# Fitting an antibody to a fructose-specific IIB component

A methionine sits on a helix of our target, the fructose-specific IIB component of a PTS system from the Terrabacteria group. The binder, an antibody Fv, surrounds it with heavy-chain side chains. All structures and binding effects here come from computation, not experiment.

Target: MNIVAVTACATGVAHTFMAKRAIEDAAKKRGHDIKVETQGATGIEDALTPEDLKAADILILATDIKLAKMERFDQVKKVTIPVSTAIKNANGVIKRIEEKLES

Starting design: VH: EVQLQESGPSLVKPSQTLSLTCSVTGDSVTDNVWNWIRKFPGNKLEYMGYIIPQGSTGYNPSLKSRISITRDTSKNQYYLQLNSVTTEDTATYYCARWNLDSTEVYWGQGTTLTVSS VL: DVLMTQTPLSLPVSLGDQASISCRSSQSLTLIDGTDALEWYLQKPGQSPKLLIYKASNLVSGVPDRFSGSGSGTDFTLKISRVEAEDLGVYYCFQTASEPFTFGAGTKLELK

Structure prediction before any mutation:
């Protein structure tokens, strides 16, 4: 699958990067393409393009806050999880997405 | 009630691999964020890296080719390995836990490691 | 890397003095929600570092109210209204706004 994600944490940008690494590792381990945008102190980094969003099978929103430029995601199949869920169990999240989309 | 205790050699020769253990009680190494930090002579602190509950790691880029952080859940321990050490790696090494859901921070007592011929 | 510059590096005081420590970052530490990813630690002689202040201005539970943190963006200050003997040691600012996470060089608070 082509998976895209956005991570953002209100209380610490450290968790934003930890969630990004967790999602990247889980997706790669299970054989998926992955691109992760972060929203942090300097704004949006590794921004998802319209082309990325069009090609995506699913968007994961790993966030505890309202994201910048949310209208970009209006037409994309998406799931929303807490940042802590990504840090603790991104593998389980990716597995559940596989079961839902590939069945 | 969370306690962290560093252990390992106090002396390592240049070009060898440094290996340290952090033994944890009062929490599981599969919960929260587990860190390594070091303090050089002269009191400078350097953040080295972490392991998170899912098992992913993040490393300081200055160390990325040399550093490895791993864990053993059955022993409730996590580890630091630093390859190809030089005298500039002489420092006091700390393990530390950052809580995901609070401001609680626990540090070990630190262990001093000298790199010398 | 985000450079954290602390001034002064050494701060000799008498007990009861006010103390003020500055920390400047090479880029903004302000998060999307308007808070700053800046912490202050104290390491007393023979002890491990202890967190005093998080998000630039919030005191950790149990930290005396003579400590305060202020500032935003790139400029931050730790103040002690009346220095006590238990406050002596090395103070570090620490940022988690960008990887790698970085400490300031430390400010040694010591008796004259």
């Amino acid at each position: 699958m082509n998976i895209v994600a956005v991570t953002a944490c209100a209380t610490g940008v450290a968790h934003t990067f930890m969630a990004k690494r967790a999602i990247e590792d889980a997706a790669k381990k299970r054989g998926h393409d992955i691109k992760v945008e972060t929203q942090g102190a300097t704004g949006i980094e590794d921004a998802l393009t319209p082309e990325d969003l069009k090609a995506a099978d699913i968007l994961i929103l790993a966030t505890d806050i309202k994201l910048a430029k949310m209208e970009r995601f209006d037409q994309v199949k998406k799931v929303t999880i807490p940042v802590s869920t990504a840090i603790k169990n991104a593998n389980g999240v990716i597995k559940r997405i596989e079961e839902k989309l590939e069945s | 009630e969370v306690q962290l205790q560093e252990s390992g050699p106090s002396l390592v020769k240049p070009s060898q691999t440094l290996s340290l253990t952090c033994s944890v009680t009062g929490d599981s190494v599969t919960d929260n964020v587990w860190n390594w930090i070091r303090k050089f002579p002269g009191n400078k602190l350097e953040y080295m890296g972490y392991i998170i509950p899912q098992g992913s790691t993040g490393y300081n880029p200055s160390l990325k080719s040399r550093i490895s952080i791993t864990r053993d859940t059955s022993k409730n321990q996590y580890y630091l390995q630093l390859n190809s050490v030089t005298t500039e790696d002489t420092a006091t090494y700390y393990c530390a836990r950052w809580n995901l859901d609070s401001t609680e921070v626990y540090w070990g007592q630190g262990t001093t490691l000298t790199v010398s011929s | 890397d985000v450079l954290m510059t602390q001034t002064p590096l050494s701060l000799p005081v008498s007990l009861g003095d006010q103390a003020s420590i500055s920390c400047r970052s090479s880029q903004s530490l302000t998060l999307i929600d308007g808070t700053d990813a800046l912490e202050w630690y104290l390491q007393k002689p023979g002890q491990s570092p202890k967190l005093l202040i998080y998000k630039a201005s919030n005191l950790v539970s149990g930290v005396p109210d003579r400590f305060s943190g202020s500032g935003s963006g790139t400029d931050f200050t730790l103040k002690i209204s009346r220095v006590e003997a238990e406050d002596l040691g090395v103070y570090y600012c620490f940022q988690t706004a960008s990887e790698p996470f970085t400490f300031g060089a430390g400010t040694k608070l010591e008796l004259k």

Numbering runs sequentially along each chain. Antibody residues are marked heavy or light, and unmarked ones are the target's. Each design edits the template, the best design so far.

## 1. Heavy position 56

Heavy Ser56, in CDR-H2, touches Arg21 and hydrogen-bonds to Asp25. Is heavy Ser56Tyr a predicted improvement or a regression? A large regression. No reliable pose emerges, perhaps because the ring cannot fit against the helix.

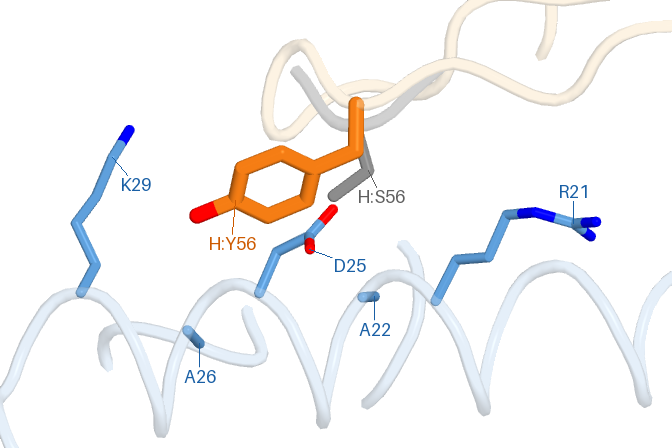
Heavy Ser56Tyr near Arg21 and Asp25, with the old side chain gray, the new one orange and target residues blue. Here and below, any dashes link polar atoms that lie close in one sampled model; only those that persist from model to model count as bonds in the text.

## 2. Heavy 52 and 53, light 32

Heavy Ile52 touches Met18 and Ile87, heavy Pro53 touches Ile87 and Lys88, and light Ile32 touches Gln39, Gly40 and Ile65. Would heavy Ile52Val + heavy Pro53Ser + light Ile32Val be expected to raise or lower binding? Neither, so the template stays. Both valines keep their predecessors' partners, which may explain the tolerance, although heavy Ser53 lets go of Ile87.

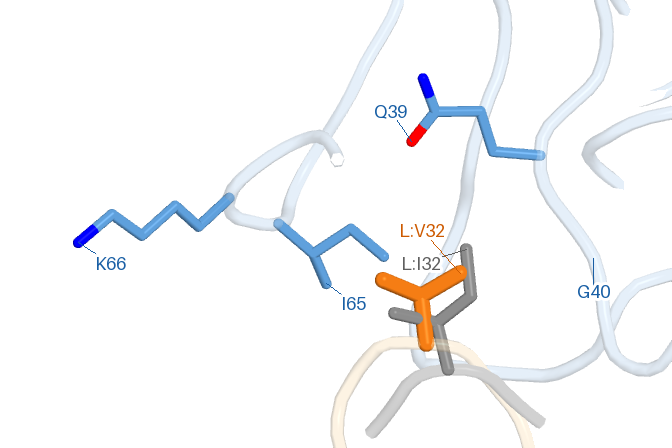
Light Ile32Val near Gln39, Gly40 and Ile65.

## 3. Heavy position 50

Heavy Tyr50 lies against Met18 and Arg21 and hydrogen-bonds to the arginine. Should heavy Tyr50Thr count as a gain in predicted binding? No, it loses heavily. The model finds no convincing placement; threonine is probably too short to replace the ring.

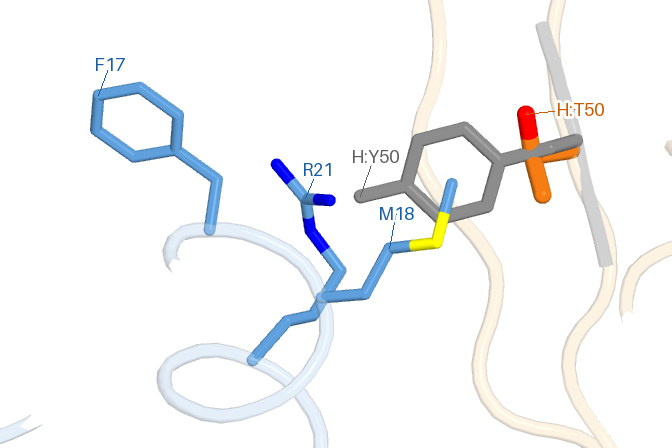
Heavy Tyr50Thr near Met18 and Arg21.

## 4. Heavy position 50 again

Heavy Tyr50Phe removes only the hydroxyl from that same ring. Is it a modelled improvement or a regression? A regression, though a less severe one. Heavy Phe50 keeps Met18 but loses Arg21, suggesting that the ring supplies packing while the hydroxyl engages the arginine.

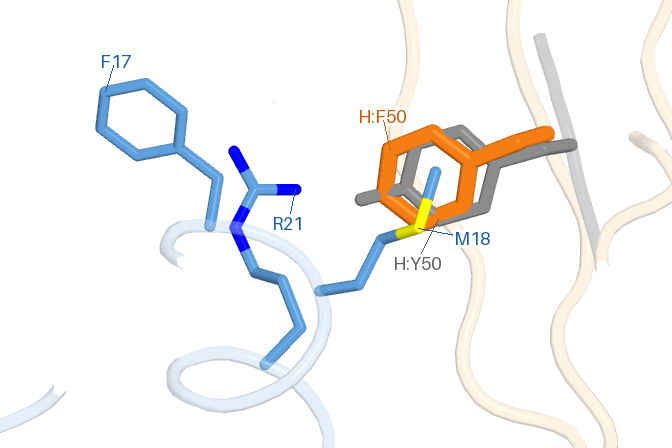
Heavy Tyr50Phe near Met18 and Arg21.

## 5. Heavy 50 and 56, light 33

Heavy Tyr50 and heavy Ser56 share Arg21, while light Asp33 touches Ala10. Would heavy Tyr50Met + heavy Ser56Asp + light Asp33Leu raise or lower predicted binding? Lower it sharply, leaving no trustworthy pose. Losing the ring and putting an acid beside Asp25 are both plausible causes.

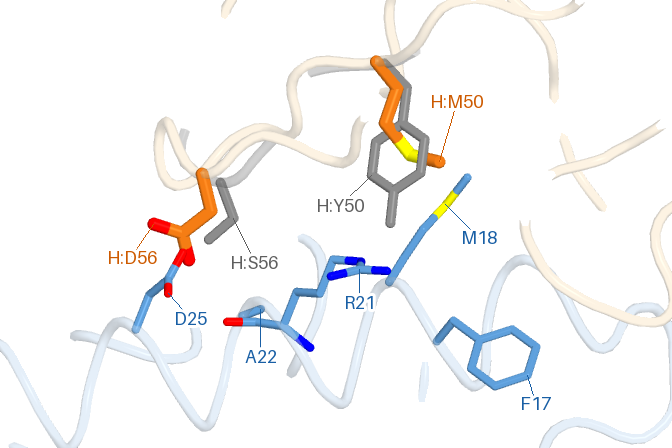
Heavy Tyr50Met + heavy Ser56Asp, laid onto the template's pose, near Met18, Arg21 and Asp25.

## 6. Heavy 100, light 28

Heavy Leu100, in CDR-H3, rests on His15, Ile87 and Lys88; light Ser28 has no lasting target contact. Does heavy Leu100Gln + light Ser28Tyr gain computed binding? No, it loses a great deal, and its placement is uncertain. A polar amide may suit the leucine's niche poorly, but the tyrosine could also contribute.

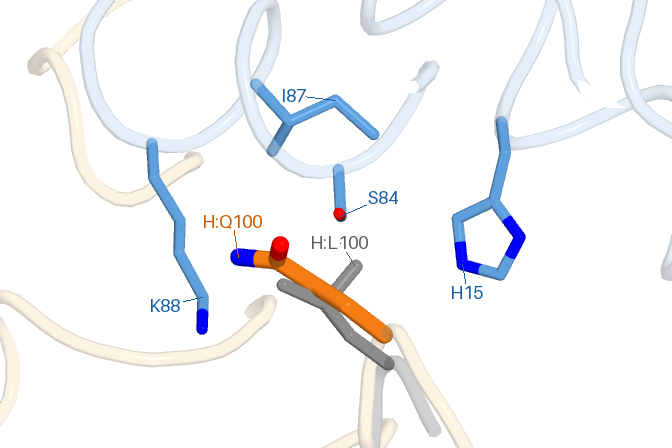
Heavy Leu100Gln near His15, Ile87 and Lys88.

## 7. Light 32 and 55

Light Ile32 meets Gln39, Gly40 and Ile65, and light Lys55 meets Thr11. Is light Ile32Gln + light Lys55His a predicted improvement or a regression? Neither, and the template stands. Light Gln32 hydrogen-bonds to Gln39 and light His55 to the Thr11 backbone, perhaps only compensating for lost packing.

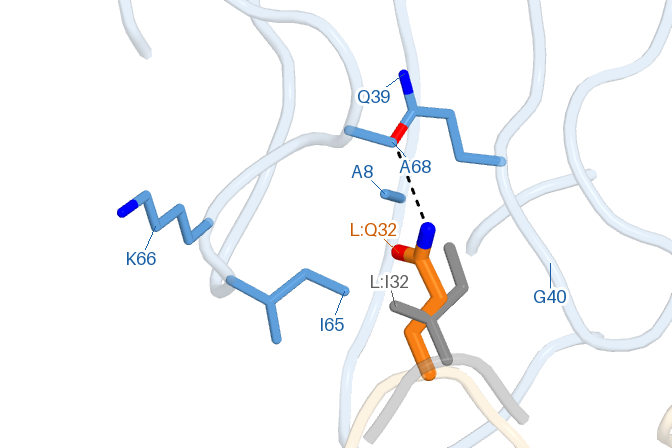
Light Ile32Gln near Gln39 and Ile65.

## 8. Light position 31

Light Leu31, in CDR-L1, touches Val13. Would light Leu31Val be expected to raise or lower binding? It would likely change little, so it is not kept. The valine holds Val13 and adds Ala41, apparently an equivalent hydrophobic fit.

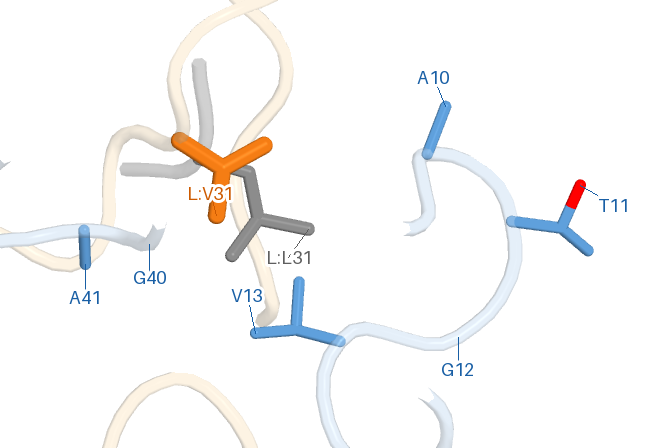
Light Leu31Val near Val13 and Ala41.

## 9. Light position 31 again

Now a ring replaces that leucine beside Val13. Should light Leu31Phe count as a predicted gain? Yes, and it becomes the template. Light Phe31 keeps Val13 and reaches Ala8, Cys9, Ala10, Gly40 and Ile65. These mostly small, nonpolar residues seem to line a hollow that leucine and valine leave underfilled. Nearby, light Lys55 gains a hydrogen bond to the Ala10 backbone.

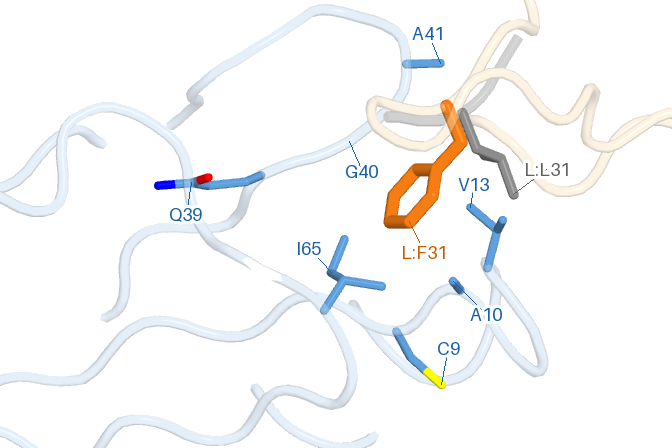
Light Leu31Phe among Cys9, Ala10, Val13, Gly40 and Ile65.

## 10. Heavy 50, 52 and 56

These positions together cover Met18, Arg21, Ala22, Asp25 and Ile87. Is heavy Tyr50Asn + heavy Ile52Thr + heavy Ser56Lys a modelled improvement or a regression? A steep regression, with no dependable pose. Lysine might pair with Asp25, but the design probably strips too much hydrophobic cover from Met18.

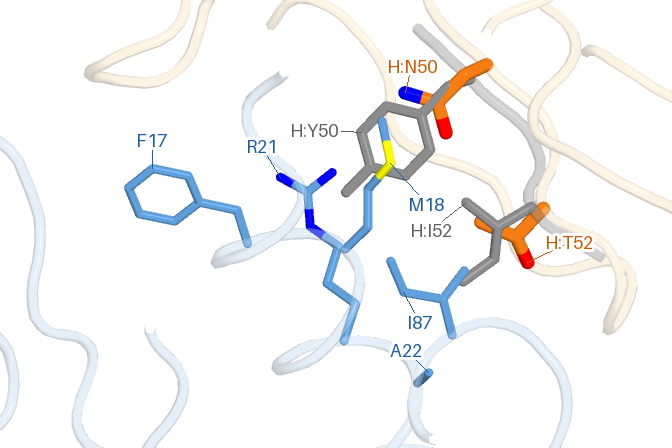
Heavy Tyr50Asn + heavy Ile52Thr near Met18, Arg21 and Ile87.

## 11. Heavy 58 and 100, light 30

Heavy Gly58 grazes Arg21, light Thr30 grazes Ala41, and heavy Leu100 sits against His15, Ile87 and Lys88. Would heavy Gly58Lys + heavy Leu100Tyr + light Thr30Lys raise or lower predicted binding? Lower it greatly. Heavy Lys58 brings positive charge close to Arg21, a likely repulsion. Heavy Tyr100 reaches Ser84, but heavy Ile52 and heavy Gln54 lose their holds on Ile87, so several causes are possible.

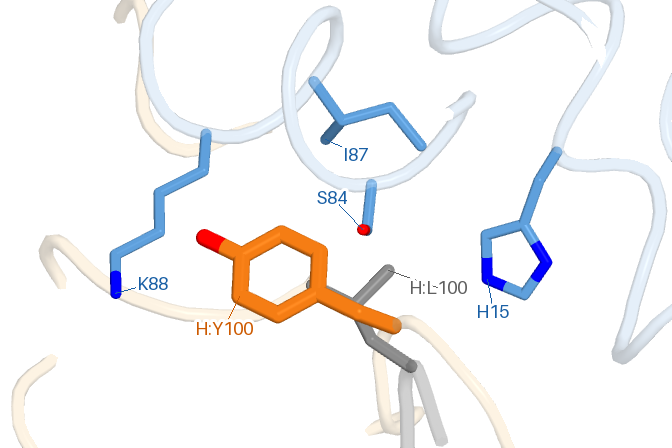
Heavy Leu100Tyr near His15, Ser84, Ile87 and Lys88.

## 12. Light 30, 31 and 97

Light Phe31 fills its hollow, light Thr30 brushes Ala41, and light Ala97 skims Val13, Phe17 and Ala41. Does light Thr30Ile + light Phe31Leu + light Ala97Tyr gain computed binding? No, it loses by a wide margin. Light Leu31 retreats to Thr11, Gly12 and Val13, while light Tyr97 meets Val13, Ala41 and Thr42. Vacating the hollow probably hurts, and the tyrosine may add crowding.

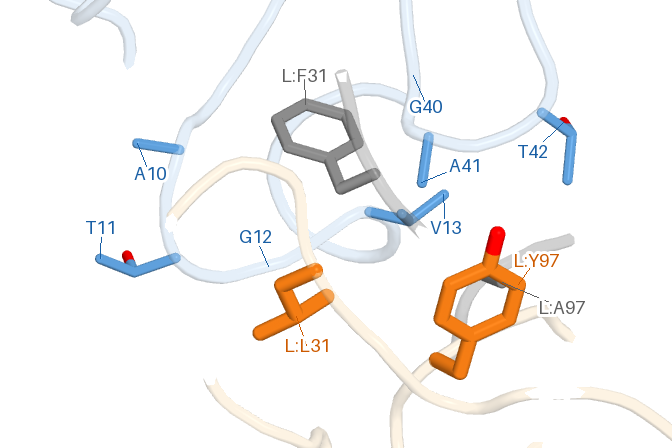
Light Phe31Leu + light Ala97Tyr near Val13, Ala41 and Thr42.

## 13. Heavy 54, light 33

Heavy Gln54 hydrogen-bonds to the backbones of Ala22, Ile87 and Ala90; light Asp33 touches Ala10. Is heavy Gln54Glu + light Asp33Asn a predicted improvement or a regression? An improvement, and both edits enter the template. Heavy Glu54 lies along Lys88 and Asn89, hydrogen-bonding to Asn91 and the backbones of Ala90 and Asn91. Light Asn33 moves to Ile65. Backbone amides suit a carboxylate, and a neutral residue may suit nonpolar Ile65, but neither edit is tested alone.

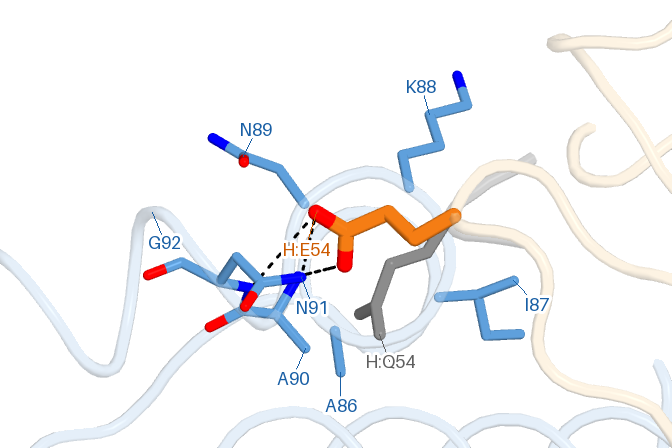
Heavy Gln54Glu near Lys88, Asn89, Ala90 and Asn91.

## 14. Heavy position 56 again

Heavy Ser56 still touches Arg21 and bonds to Asp25. Would the extra methyl of heavy Ser56Thr raise or lower predicted binding? Lower it sharply. The hydrogen bond survives and heavy Thr56 reaches Ala22, but heavy Tyr50 loses its packing with Arg21, and heavy Ile52 with Ala22. As the tyrosine in design 1 suggests, there seems to be little spare room.

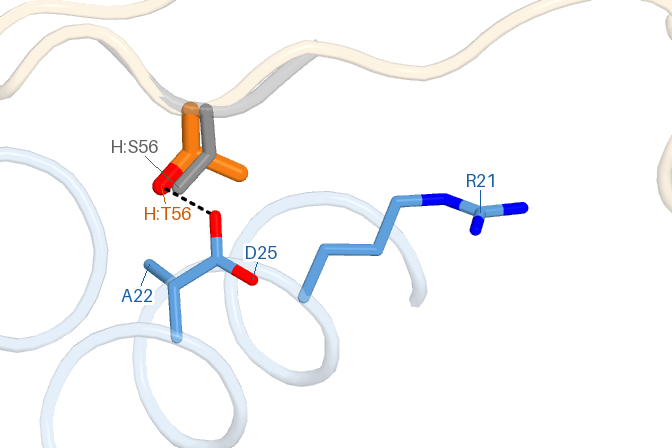
Heavy Ser56Thr near Arg21, Ala22 and Asp25.

## 15. Heavy 52, light 32 and 97

Heavy Ile52 touches Met18, Ala22 and Ile87, light Ile32 now touches just Ile65, and light Ala97 skims the surface around Ala41. Should heavy Ile52Leu + light Ile32Arg + light Ala97Gly count as a predicted gain? Yes, and all three are carried forward. Heavy Leu52 keeps Met18 and Ile87. Light Arg32 hydrogen-bonds to Gln39 and the Lys66 backbone and extends to Leu67 and Ala68. Light Gly97 forms a backbone-to-backbone hydrogen bond with Ala41. Longer reach and closer approach may both help, though the credit cannot be divided.

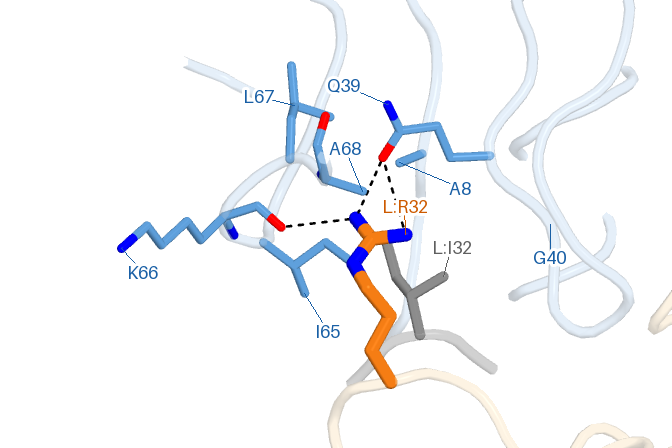
Light Ile32Arg near Gln39, Lys66, Leu67 and Ala68.

## 16. Heavy 52 and 57, light 98

Heavy Leu52 bridges Met18 and Ile87, heavy Thr57 grazes Arg21 and Asp25, and light Ser98 touches Thr42. Is heavy Leu52Tyr + heavy Thr57Asn + light Ser98Thr a modelled improvement or a regression? A large regression, without a credible pose. Tyrosine may overfill a space that accepts valine, isoleucine and leucine, though the other edits could matter.

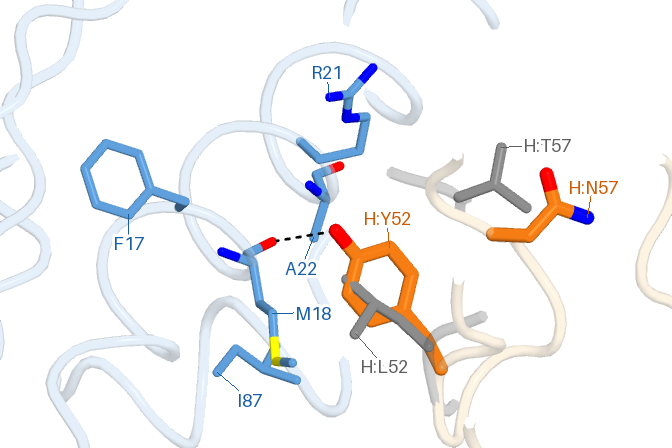
Heavy Leu52Tyr + heavy Thr57Asn near Met18, Arg21 and Ile87.

## What this target wants

Design 15 is the best overall, with a confidently modelled interface and far better predicted binding than the start. It carries heavy Ile52Leu + Gln54Glu and light Leu31Phe + Ile32Arg + Asp33Asn + Ala97Gly.

Final design: VH: EVQLQESGPSLVKPSQTLSLTCSVTGDSVTDNVWNWIRKFPGNKLEYMGYILPEGSTGYNPSLKSRISITRDTSKNQYYLQLNSVTTEDTATYYCARWNLDSTEVYWGQGTTLTVSS VL: DVLMTQTPLSLPVSLGDQASISCRSSQSLTFRNGTDALEWYLQKPGQSPKLLIYKASNLVSGVPDRFSGSGSGTDFTLKISRVEAEDLGVYYCFQTGSEPFTFGAGTKLELK

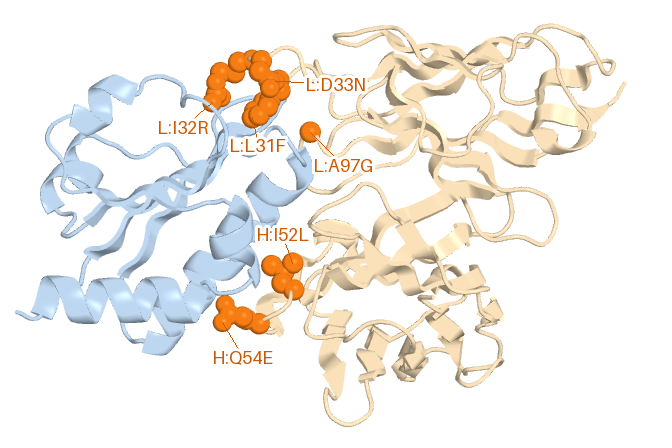
The final complex, with the target pale blue, the binder pale orange and side chains that differ from the start as orange spheres.

Around Met18, Arg21 and Asp25, the predictions favor tyrosine at heavy 50, an aliphatic side chain at heavy 52 and serine at heavy 56. Leucine at heavy 100 covers His15 and Ile87. Heavy Val33 and heavy Trp98 also flank Met18, and salt bridges join light Glu99 to Arg21 and heavy Asp101 to Lys88, though these positions go untested.

The clearest favored change is phenylalanine at light 31, in the hollow by Cys9, Gly40 and Ile65. Glutamate at heavy 54, asparagine at light 33, arginine at light 32 and glycine at light 97 are favored within their combinations. The predictions argue against losing the ring or hydroxyl of heavy Tyr50 or enlarging heavy Ser56 and, more tentatively, against a ring at heavy 52 or positive charge beside Arg21.